The target is the MPN domain of the UPF0758 protein NMCC_1157 from Neisseria meningitidis serogroup C.

Target sequence: VLSDPDTVADYLRFHLGQEKVEVSVALLLNRQNQLIAVRELSRGTVAENTIYIREIVKLALDEYADSLIIAHNHPGGSPEPSQEDIMFTRRLAQAMSLVDVSLLDHFIVTAQTVRSFRQLGLM

Starting nanobody, numbered sequentially along the chain: QVQLVETGGGLVQPGGSLRLSCTASGFTFDNFIDNWVRQAPGKGLEWLSLITRVADDTSYADSVKGRFTISRDNAKNTLYLQMNSLQPDDTAVYFCARLDLVVTGGPPTFSLHWGQGTQVTVSS

Co-folded model of the target and the binder:
Amino acid sequence: VLSDPDTVADYLRFHLGQEKVEVSVALLLNRQNQLIAVRELSRGTVAENTIYIREIVKLALDEYADSLIIAHNHPGGSPEPSQEDIMFTRRLAQAMSLVDVSLLDHFIVTAQTVRSFRQLGLM
Amino acid sequence: QVQLVETGGGLVQPGGSLRLSCTASGFTFDNFIDNWVRQAPGKGLEWLSLITRVADDTSYADSVKGRFTISRDNAKNTLYLQMNSLQPDDTAVYFCARLDLVVTGGPPTFSLHWGQGTQVTVSS
């Protein structure tokens, strides 16, 4: 079975698809690349990236994750990553690398589409 | 060939309980998240709950938290949903869904598998 944005989109849409606000989630993986947890990272507008990144780092360490996949929805918006999304993702990847955790991908979900940062060359 | 089969649906009175089962076969990997999802008449899909294979970590939608309990018996390859305090608006087709994940050095590979669904009707 292939990596398919539509497959990820189907999962994320039914998981996040009825959310009227922006919701971010993390899929956490252990050293054997097994999915160990799904966690909500934020709900609604989050004020600052730095506090947000610190909480994600703490979560990953507390859960003994070796890697993570993050996703968030744009409730009525464009599937295109914003500059804020791009900057956040790069900072998160840097922060995670310092603690030896891999950020494997970041997905943006709308009602119609899913975009992968890795497939777009933004990671 | 992989397969998910739901059983245990039926007619139940308001306030009653029902236990759904989902039996998996043909899967060769132990890297997955199992989910329960429902579709009420004329509505879209509603995610209800998940459980991870490795850590037995669970999550619930607010609409069912406290009333529904997800569990899994790995020896029987069976996922369960215990539904208590059922009300008429819980009437729906209930599906199990399995998200498989393979990470081999490139981008993660996902596979989403669905059961055929089982009808739950809550009516006096």
């Amino acid at each position: 079975v292939l990596s398919d944005p539509d497959t990820v989109a189907d999962y994320l849409r039914f998981h996040l698809g009825q959310e009227k606000v922006e919701v971010s989630v993390a899929l956490l993986l252990n050293r054997q690349n097994q999915l160990i947890a799904v966690r909500e990272l934020s709900r609604g507008t989050v004020a600052e990236n730095t506090i947000y990144i610190r909480e994600i780092v703490k979560l990953a360490l507390d859960e003994y994750a070796d890697s993570l996949i993050i996703a968030h929805n744009h409730p009525g918006g464009s599937p295109e990553p914003s500059q804020e999304d791009i900057m956040f993702t790069r900072r998160l990847a840097q922060a995670m690398s310092l603690v030896d955790v891999s950020l494997l991908d970041h997905f943006i979900v709308t009602a119609q589409t899913v975009r992968s940062f890795r497939q777009l060359g933004l990671m | 060939q992989v397969q998910l089969v739901e059983t245990g649906g039926g007619l139940v009175q308001p306030g009653g309980s029902l236990r759904l089962s989902c039996t998996a076969s043909g899967f060769t990997f132990d890297n997955f998240i199992d989910n329960w999802v429902r579709q009420a008449p004329g509505k879209g899909l509603e995610w209800l709950s998940l459980i991870t294979r490795v850590a037995d970590d669970t999550s619930y939608a607010d609409s069912v938290k406290g009333r529904f309990t997800i569990s899994r018996d790995n020896a029987k390859n069976t996922l369960y949903l215990q539904m208590n305090s059922l009300q008429p608006d819980d009437t729906a087709v209930y599906f199990c869904a399995r998200l498989d994940l393979v990470v081999t050095g490139g981008p993660p590979t996902f596979s989403l598998h669905w059961g055929q669904g089982t009808q739950v009707t809550v009516s006096s």

Every structure and binding outcome here is a computed prediction, with no measurement behind it.

The first variant swaps A to G at position 55 in CDR2, where alanine rests against the target's I36. The swap is classified as reducing predicted affinity, so the starting design remains the reference, meaning the best design so far. Glycine only grazes I36, and the binder's T52 loses its hydrogen bond to that residue's backbone. Removing the methyl group probably costs packing and loosens the loop.

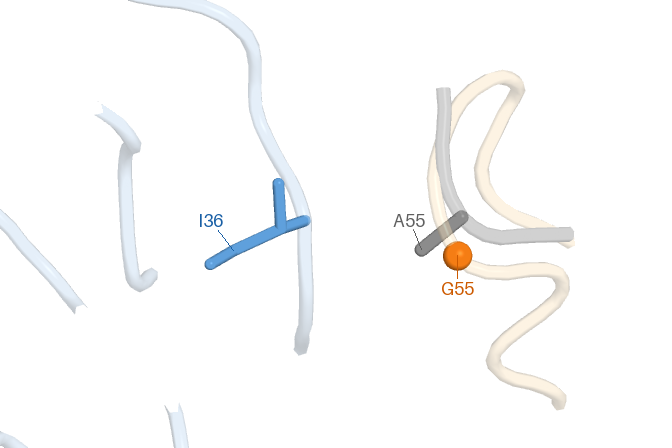
A to G at position 55 beside target I36, with the old side chain gray, the new one orange and the target blue. The close-ups each come from a single predicted structure, whose polar contacts are dashed; the text follows the consensus of the predictions, so the two can differ.

Next comes L to V at position 99, a CDR3 residue lying against the target's helical Y11. Upon this swap, the complex is predicted to form about as readily, and the reference stays. Valine still reaches Y11, which suggests that a shorter hydrophobic side chain suffices.

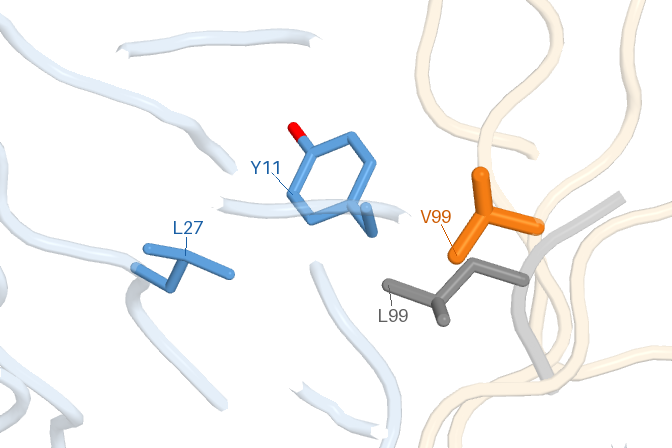
L to V at position 99, with target Y11 and L27.

Farther along CDR3, P to R at position 107 replaces a proline touching the target's R118. The swap is predicted to benefit binding, and this variant becomes the reference. Arginine merely brushes the target's Q119, but the binder's S59 gains a hydrogen bond to the backbone of target V38, and its F110 meets target L27. The benefit may be indirect, with the binder settling differently once proline's constraint is gone.

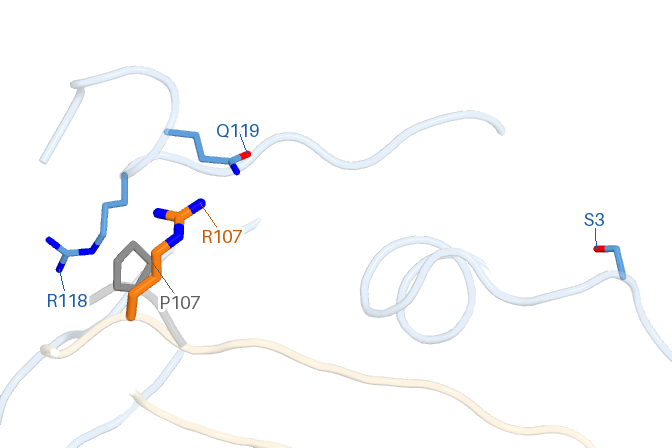
P to R at position 107, with target S3, R118 and Q119.

In CDR2, L to W at position 50 enlarges a residue that sits on V38 in a target strand. Edited this way, the binder is expected to bind far less strongly, so leucine stays. Tryptophan still touches V38, but the binder's T52 and S59 lose their hydrogen bonds to the strand, although its D57 gains one. The bulky ring probably shifts CDR2 out of alignment.

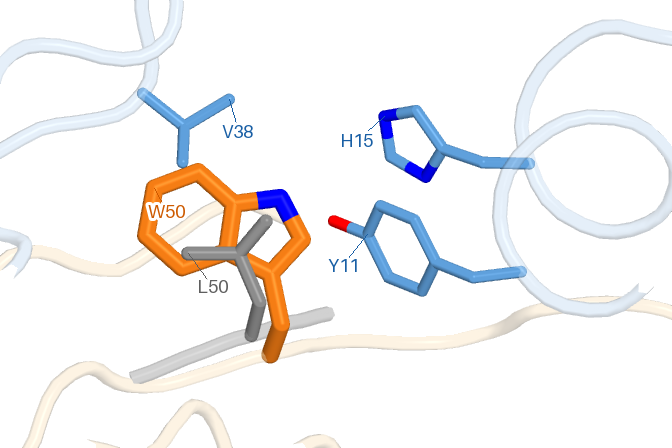
L to W at position 50, with target Y11, H15 and V38.

The swap N to I at position 35 changes a CDR1 residue that, in the reference, only skims the target's Y11. Its predicted classification is affinity-enhancing, and it is carried forward. Isoleucine nestles against target Y11 and F14, and the binder's L112 regains contact with F14. A nonpolar side chain likely suits these aromatic rings better than a polar amide does.

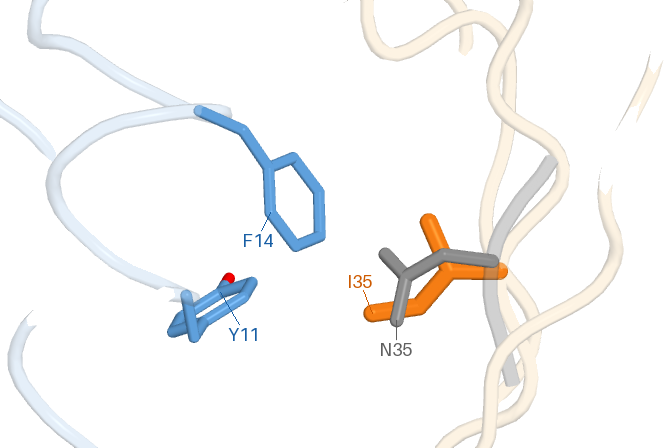
N to I at position 35, with target Y11 and F14.

Back in CDR2, S to R at position 59 replaces the serine bonded to the backbone of target V38. With this swap, the modelled complex forms much less readily, and serine is retained. Arginine keeps the hydrogen bond and adds packing against target V38 and R39, but brings its positive charge close to that of R39. Repulsion plausibly outweighs the added contact.

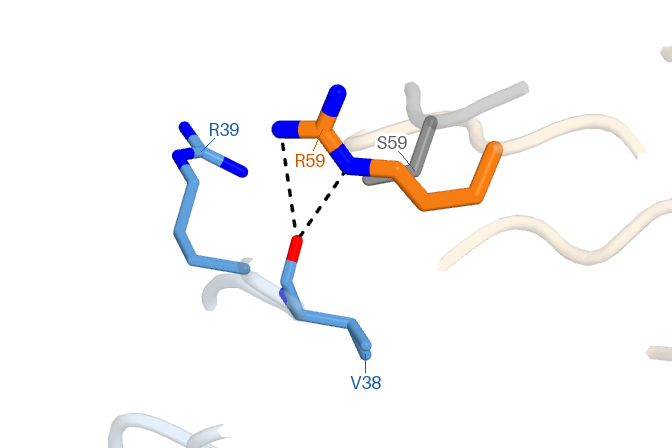
S to R at position 59, with target V38 and R39.

Another CDR2 variant has T to I at position 52. Threonine lies along the target's L35, I36 and A37 and hydrogen-bonds to the I36 backbone. Relative to the reference, the swap is predicted to be highly detrimental, and it is dropped. Isoleucine preserves the packing but has no hydroxyl for the bond, and the binder's S59 loses its bond too. Packing alone apparently cannot replace these polar links.

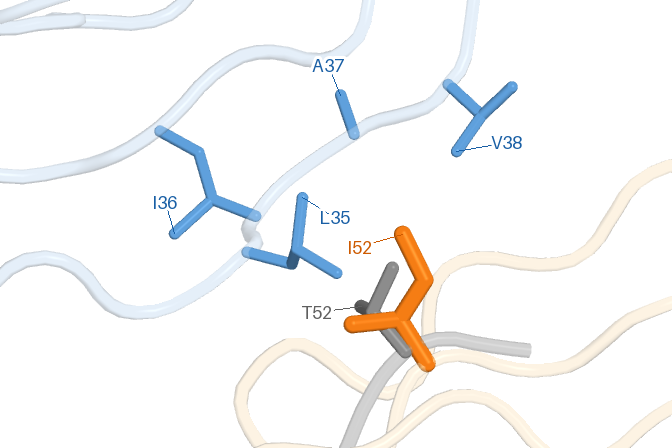
T to I at position 52, with target L35, I36, A37 and V38.

Nearby, D to G at position 56 removes a CDR2 side chain that has no lasting contact with the target. With this edit, the binder is expected to bind about as strongly, so the reference is unchanged. Glycine finds no partner either, consistent with a position outside the interface.

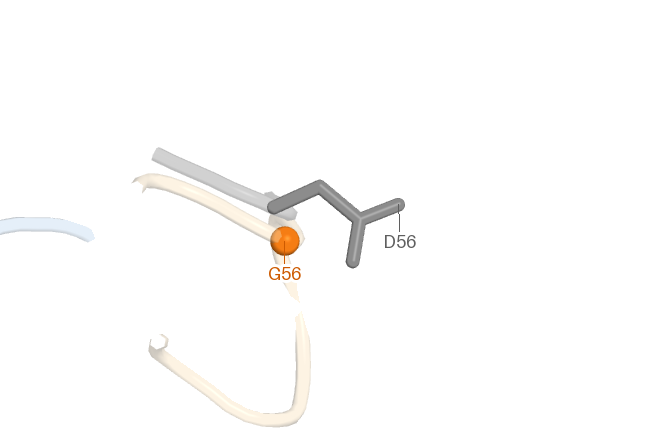
D to G at position 56, with no target residue near enough to draw.

In CDR3, L to T at position 112 alters a residue that spans D10, Y11 and F14 on the target helix. The prediction classes this variant as strongly affinity-reducing, and leucine stays. Threonine gives up those contacts and just grazes target T7, while the binder's I35 loses touch with F14. A smaller, more polar residue probably leaves the aromatic patch poorly covered.

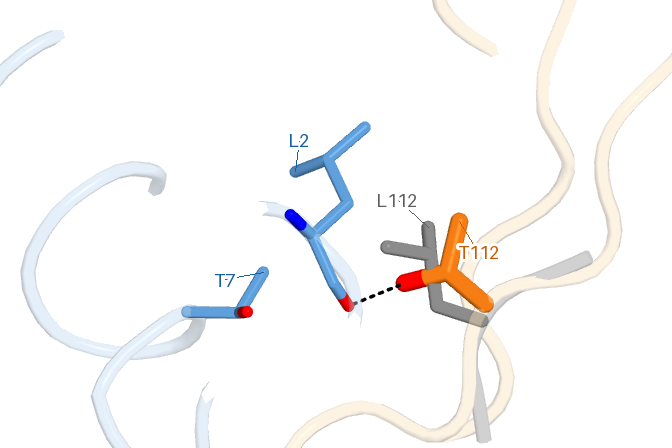
L to T at position 112, with the old binder laid onto the new pose and target L2 and T7 drawn.

The swap L to W at position 101 replaces a CDR3 leucine resting on the target's L29 and L35. Upon this change, the complex is predicted to form far less readily, so it is set aside. Tryptophan keeps both contacts, adds target N33 and Q34, and hydrogen-bonds to the N33 backbone. However, the binder's N31 loses its bonds to the backbone of N33 and L35. The ring seems to gain its contacts at the expense of a more valuable anchor.

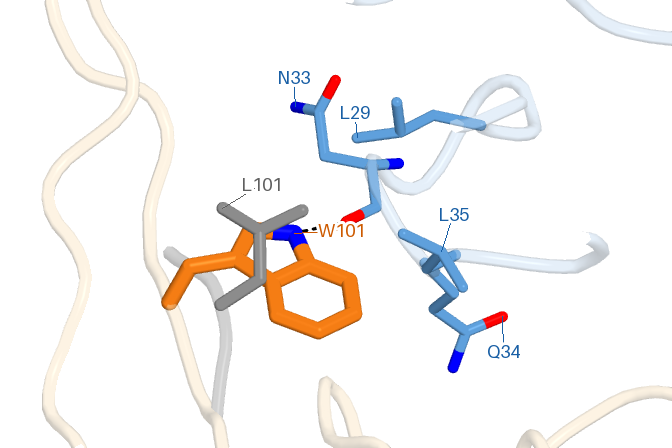
L to W at position 101, with target L29, N33, Q34 and L35.

In CDR1, F to I at position 29 changes a residue with no stable partner on the target. The swap is predicted to be roughly neutral for binding and is not kept. Isoleucine makes no consistent contact either, and the packing shifts in CDR3 appear to have little net effect.

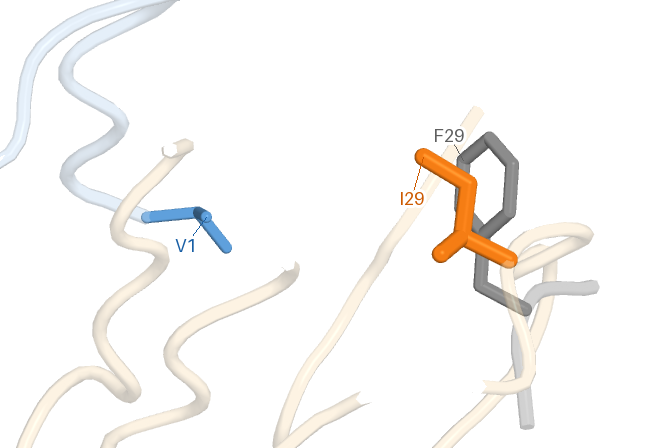
F to I at position 29, with target V1.

The swap L to Y at position 50 again replaces the leucine on target V38. If edited this way, the binder is expected to bind much less strongly, and the reference holds. Tyrosine touches V38 and hydrogen-bonds to its backbone, but the binder's T52 loses its bond to target I36, and its I35 leaves target F14. Both aromatic replacements break the T52 bond, suggesting too little room here for a large ring.

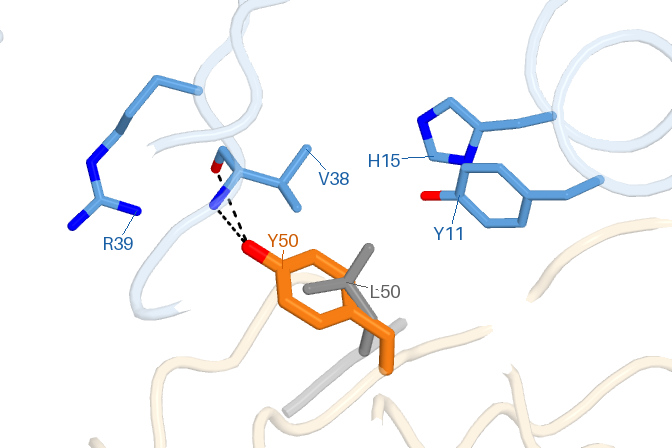
L to Y at position 50, with target Y11, H15, V38 and R39.

With F to Y at position 29, a hydroxyl is added to the CDR1 ring that lacks a steady target contact. The computed classification is approximately affinity-neutral, and phenylalanine stays. Tyrosine likewise fails to engage the target, so this position seems to matter little to the interface.

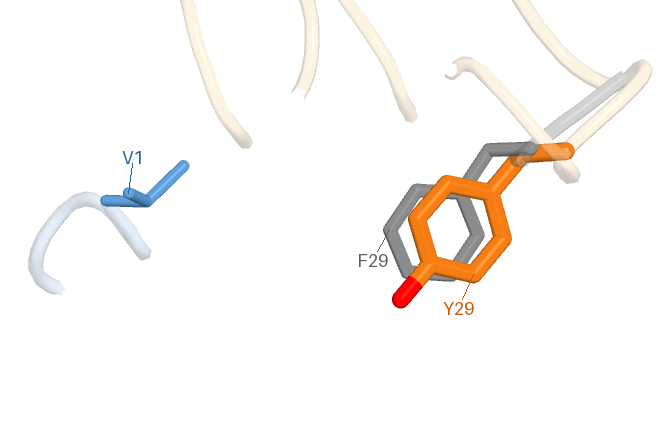
F to Y at position 29, with target V1.

In CDR3, P to V at position 108 replaces a proline lying against I69 in a target strand. After the swap, the modelled complex forms less readily, and the reference is kept. Valine touches target I69 and L104, but the binder's S59 loses its hydrogen bond and its L112 slips from target F14. The local contacts do not explain the decline, though these distant losses may.

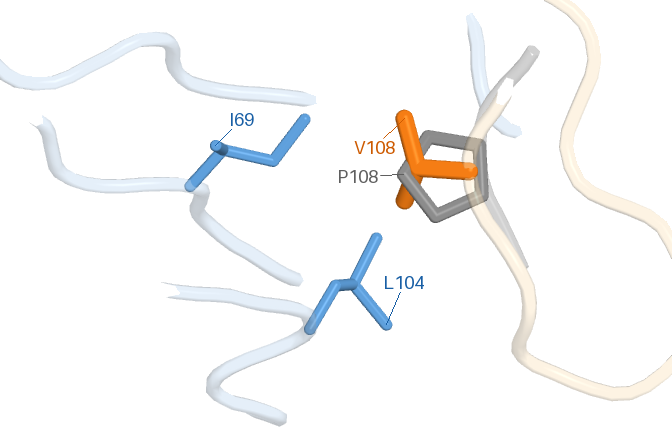
P to V at position 108, with target I69 and L104.

The swap A to R at position 55 lengthens the CDR2 side chain resting on target I36. It is predicted to be beneficial relative to the reference, and this variant takes over. Arginine retains the I36 contact and reaches the target's helical E63, forming a salt bridge and a hydrogen bond to its backbone. The positive charge may also offset the binder's D57, which lies close to the similarly negative E63.

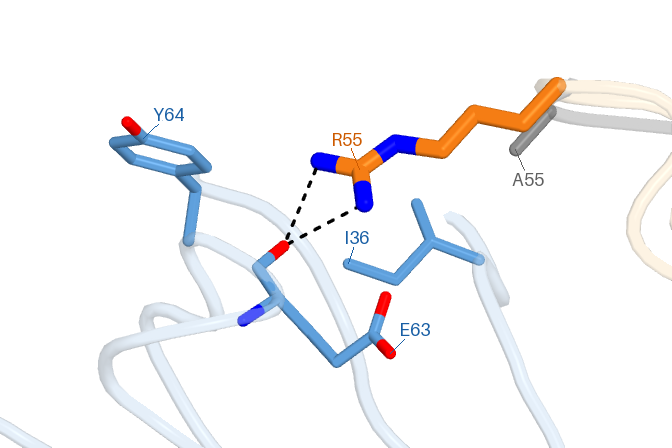
A to R at position 55, with target I36, E63 and Y64.

The swap P to L at position 108 revisits the proline on target I69. So edited, the binder is expected to bind more strongly, and the variant becomes the reference. Leucine lies against target V1 and S3 instead. The backbones of binder L108 and G106 hydrogen-bond to that of target L2, and the backbone of binder F110 bonds to target T7. Since valine did not help, the gain probably comes from a loop arrangement that leucine supports, beyond simply removing proline.

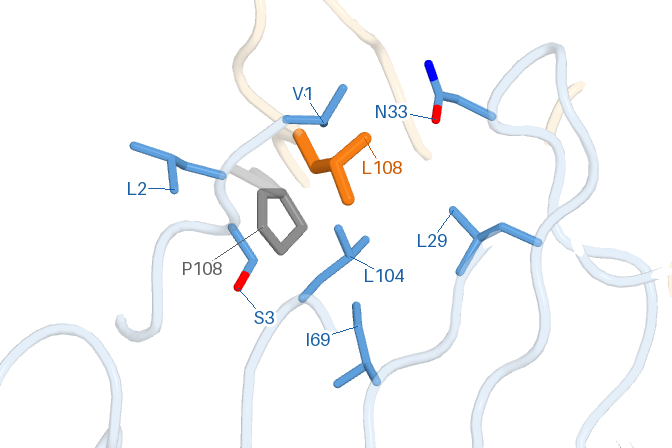
P to L at position 108, with target residues including V1, L2, S3 and I69.

In CDR1, N to S at position 31 shortens a residue that touches target Q34 and hydrogen-bonds to the backbone of target N33 and L35. The predicted classification is strongly affinity-reducing, so asparagine stays. Serine keeps the Q34 contact and the L35 bond but misses N33, and the new CDR3 bonds to target L2 and T7 also vanish. The longer amide seems necessary to bridge this target loop.

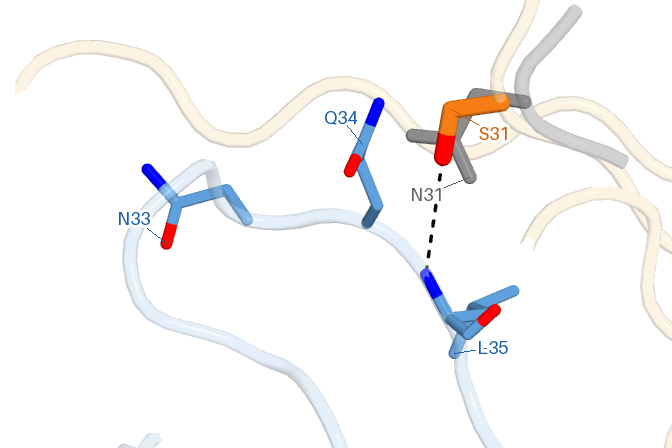
N to S at position 31, with target N33, Q34 and L35.

The best design combines N to I at position 35, A to R at position 55, P to R at position 107 and P to L at position 108. It is predicted to bind far better than the start, with a confidently modelled interface.

Final sequence: QVQLVETGGGLVQPGGSLRLSCTASGFTFDNFIDIWVRQAPGKGLEWLSLITRVRDDTSYADSVKGRFTISRDNAKNTLYLQMNSLQPDDTAVYFCARLDLVVTGGRLTFSLHWGQGTQVTVSS

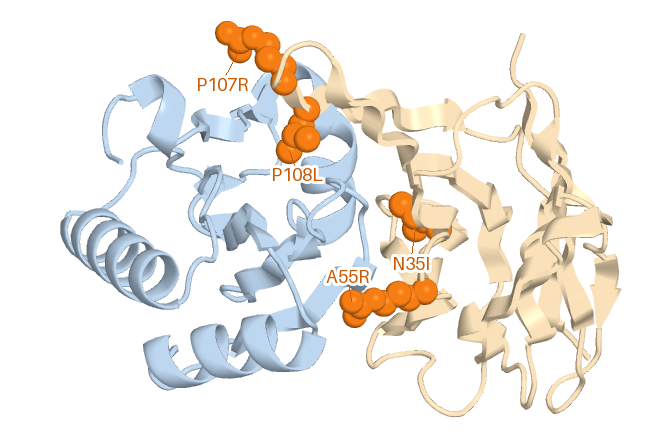
The whole final complex, with the target pale blue, the binder pale orange and the side chains that differ from the start as orange spheres.

Against this target, the predictions favor hydrophobic cover for the helix bearing Y11 and F14. The binder's I35 and L112 supply it, alongside framework V37, L45, W47 and W114, with either leucine or valine at position 99.

They also favor precise hydrogen bonds to the target backbone from N33 to V38, made by an amide at binder position 31 and small hydroxyl side chains at 52 and 59. Arginine at binder position 55 complements target E63. In CDR3, arginine at 107 and leucine at 108 are preferred, the latter with backbone pairing to the target's N terminus. Binder positions 29 and 56 tolerate the swaps tried.

The predictions argue against large aromatics in place of the binder's leucines at 50 and 101, a positive charge at 59 beside target R39, glycine at 55, valine at 108 and a small polar residue at 112. Extra contact is a poor trade here when it costs the hydrogen bonds made by binder N31 or T52.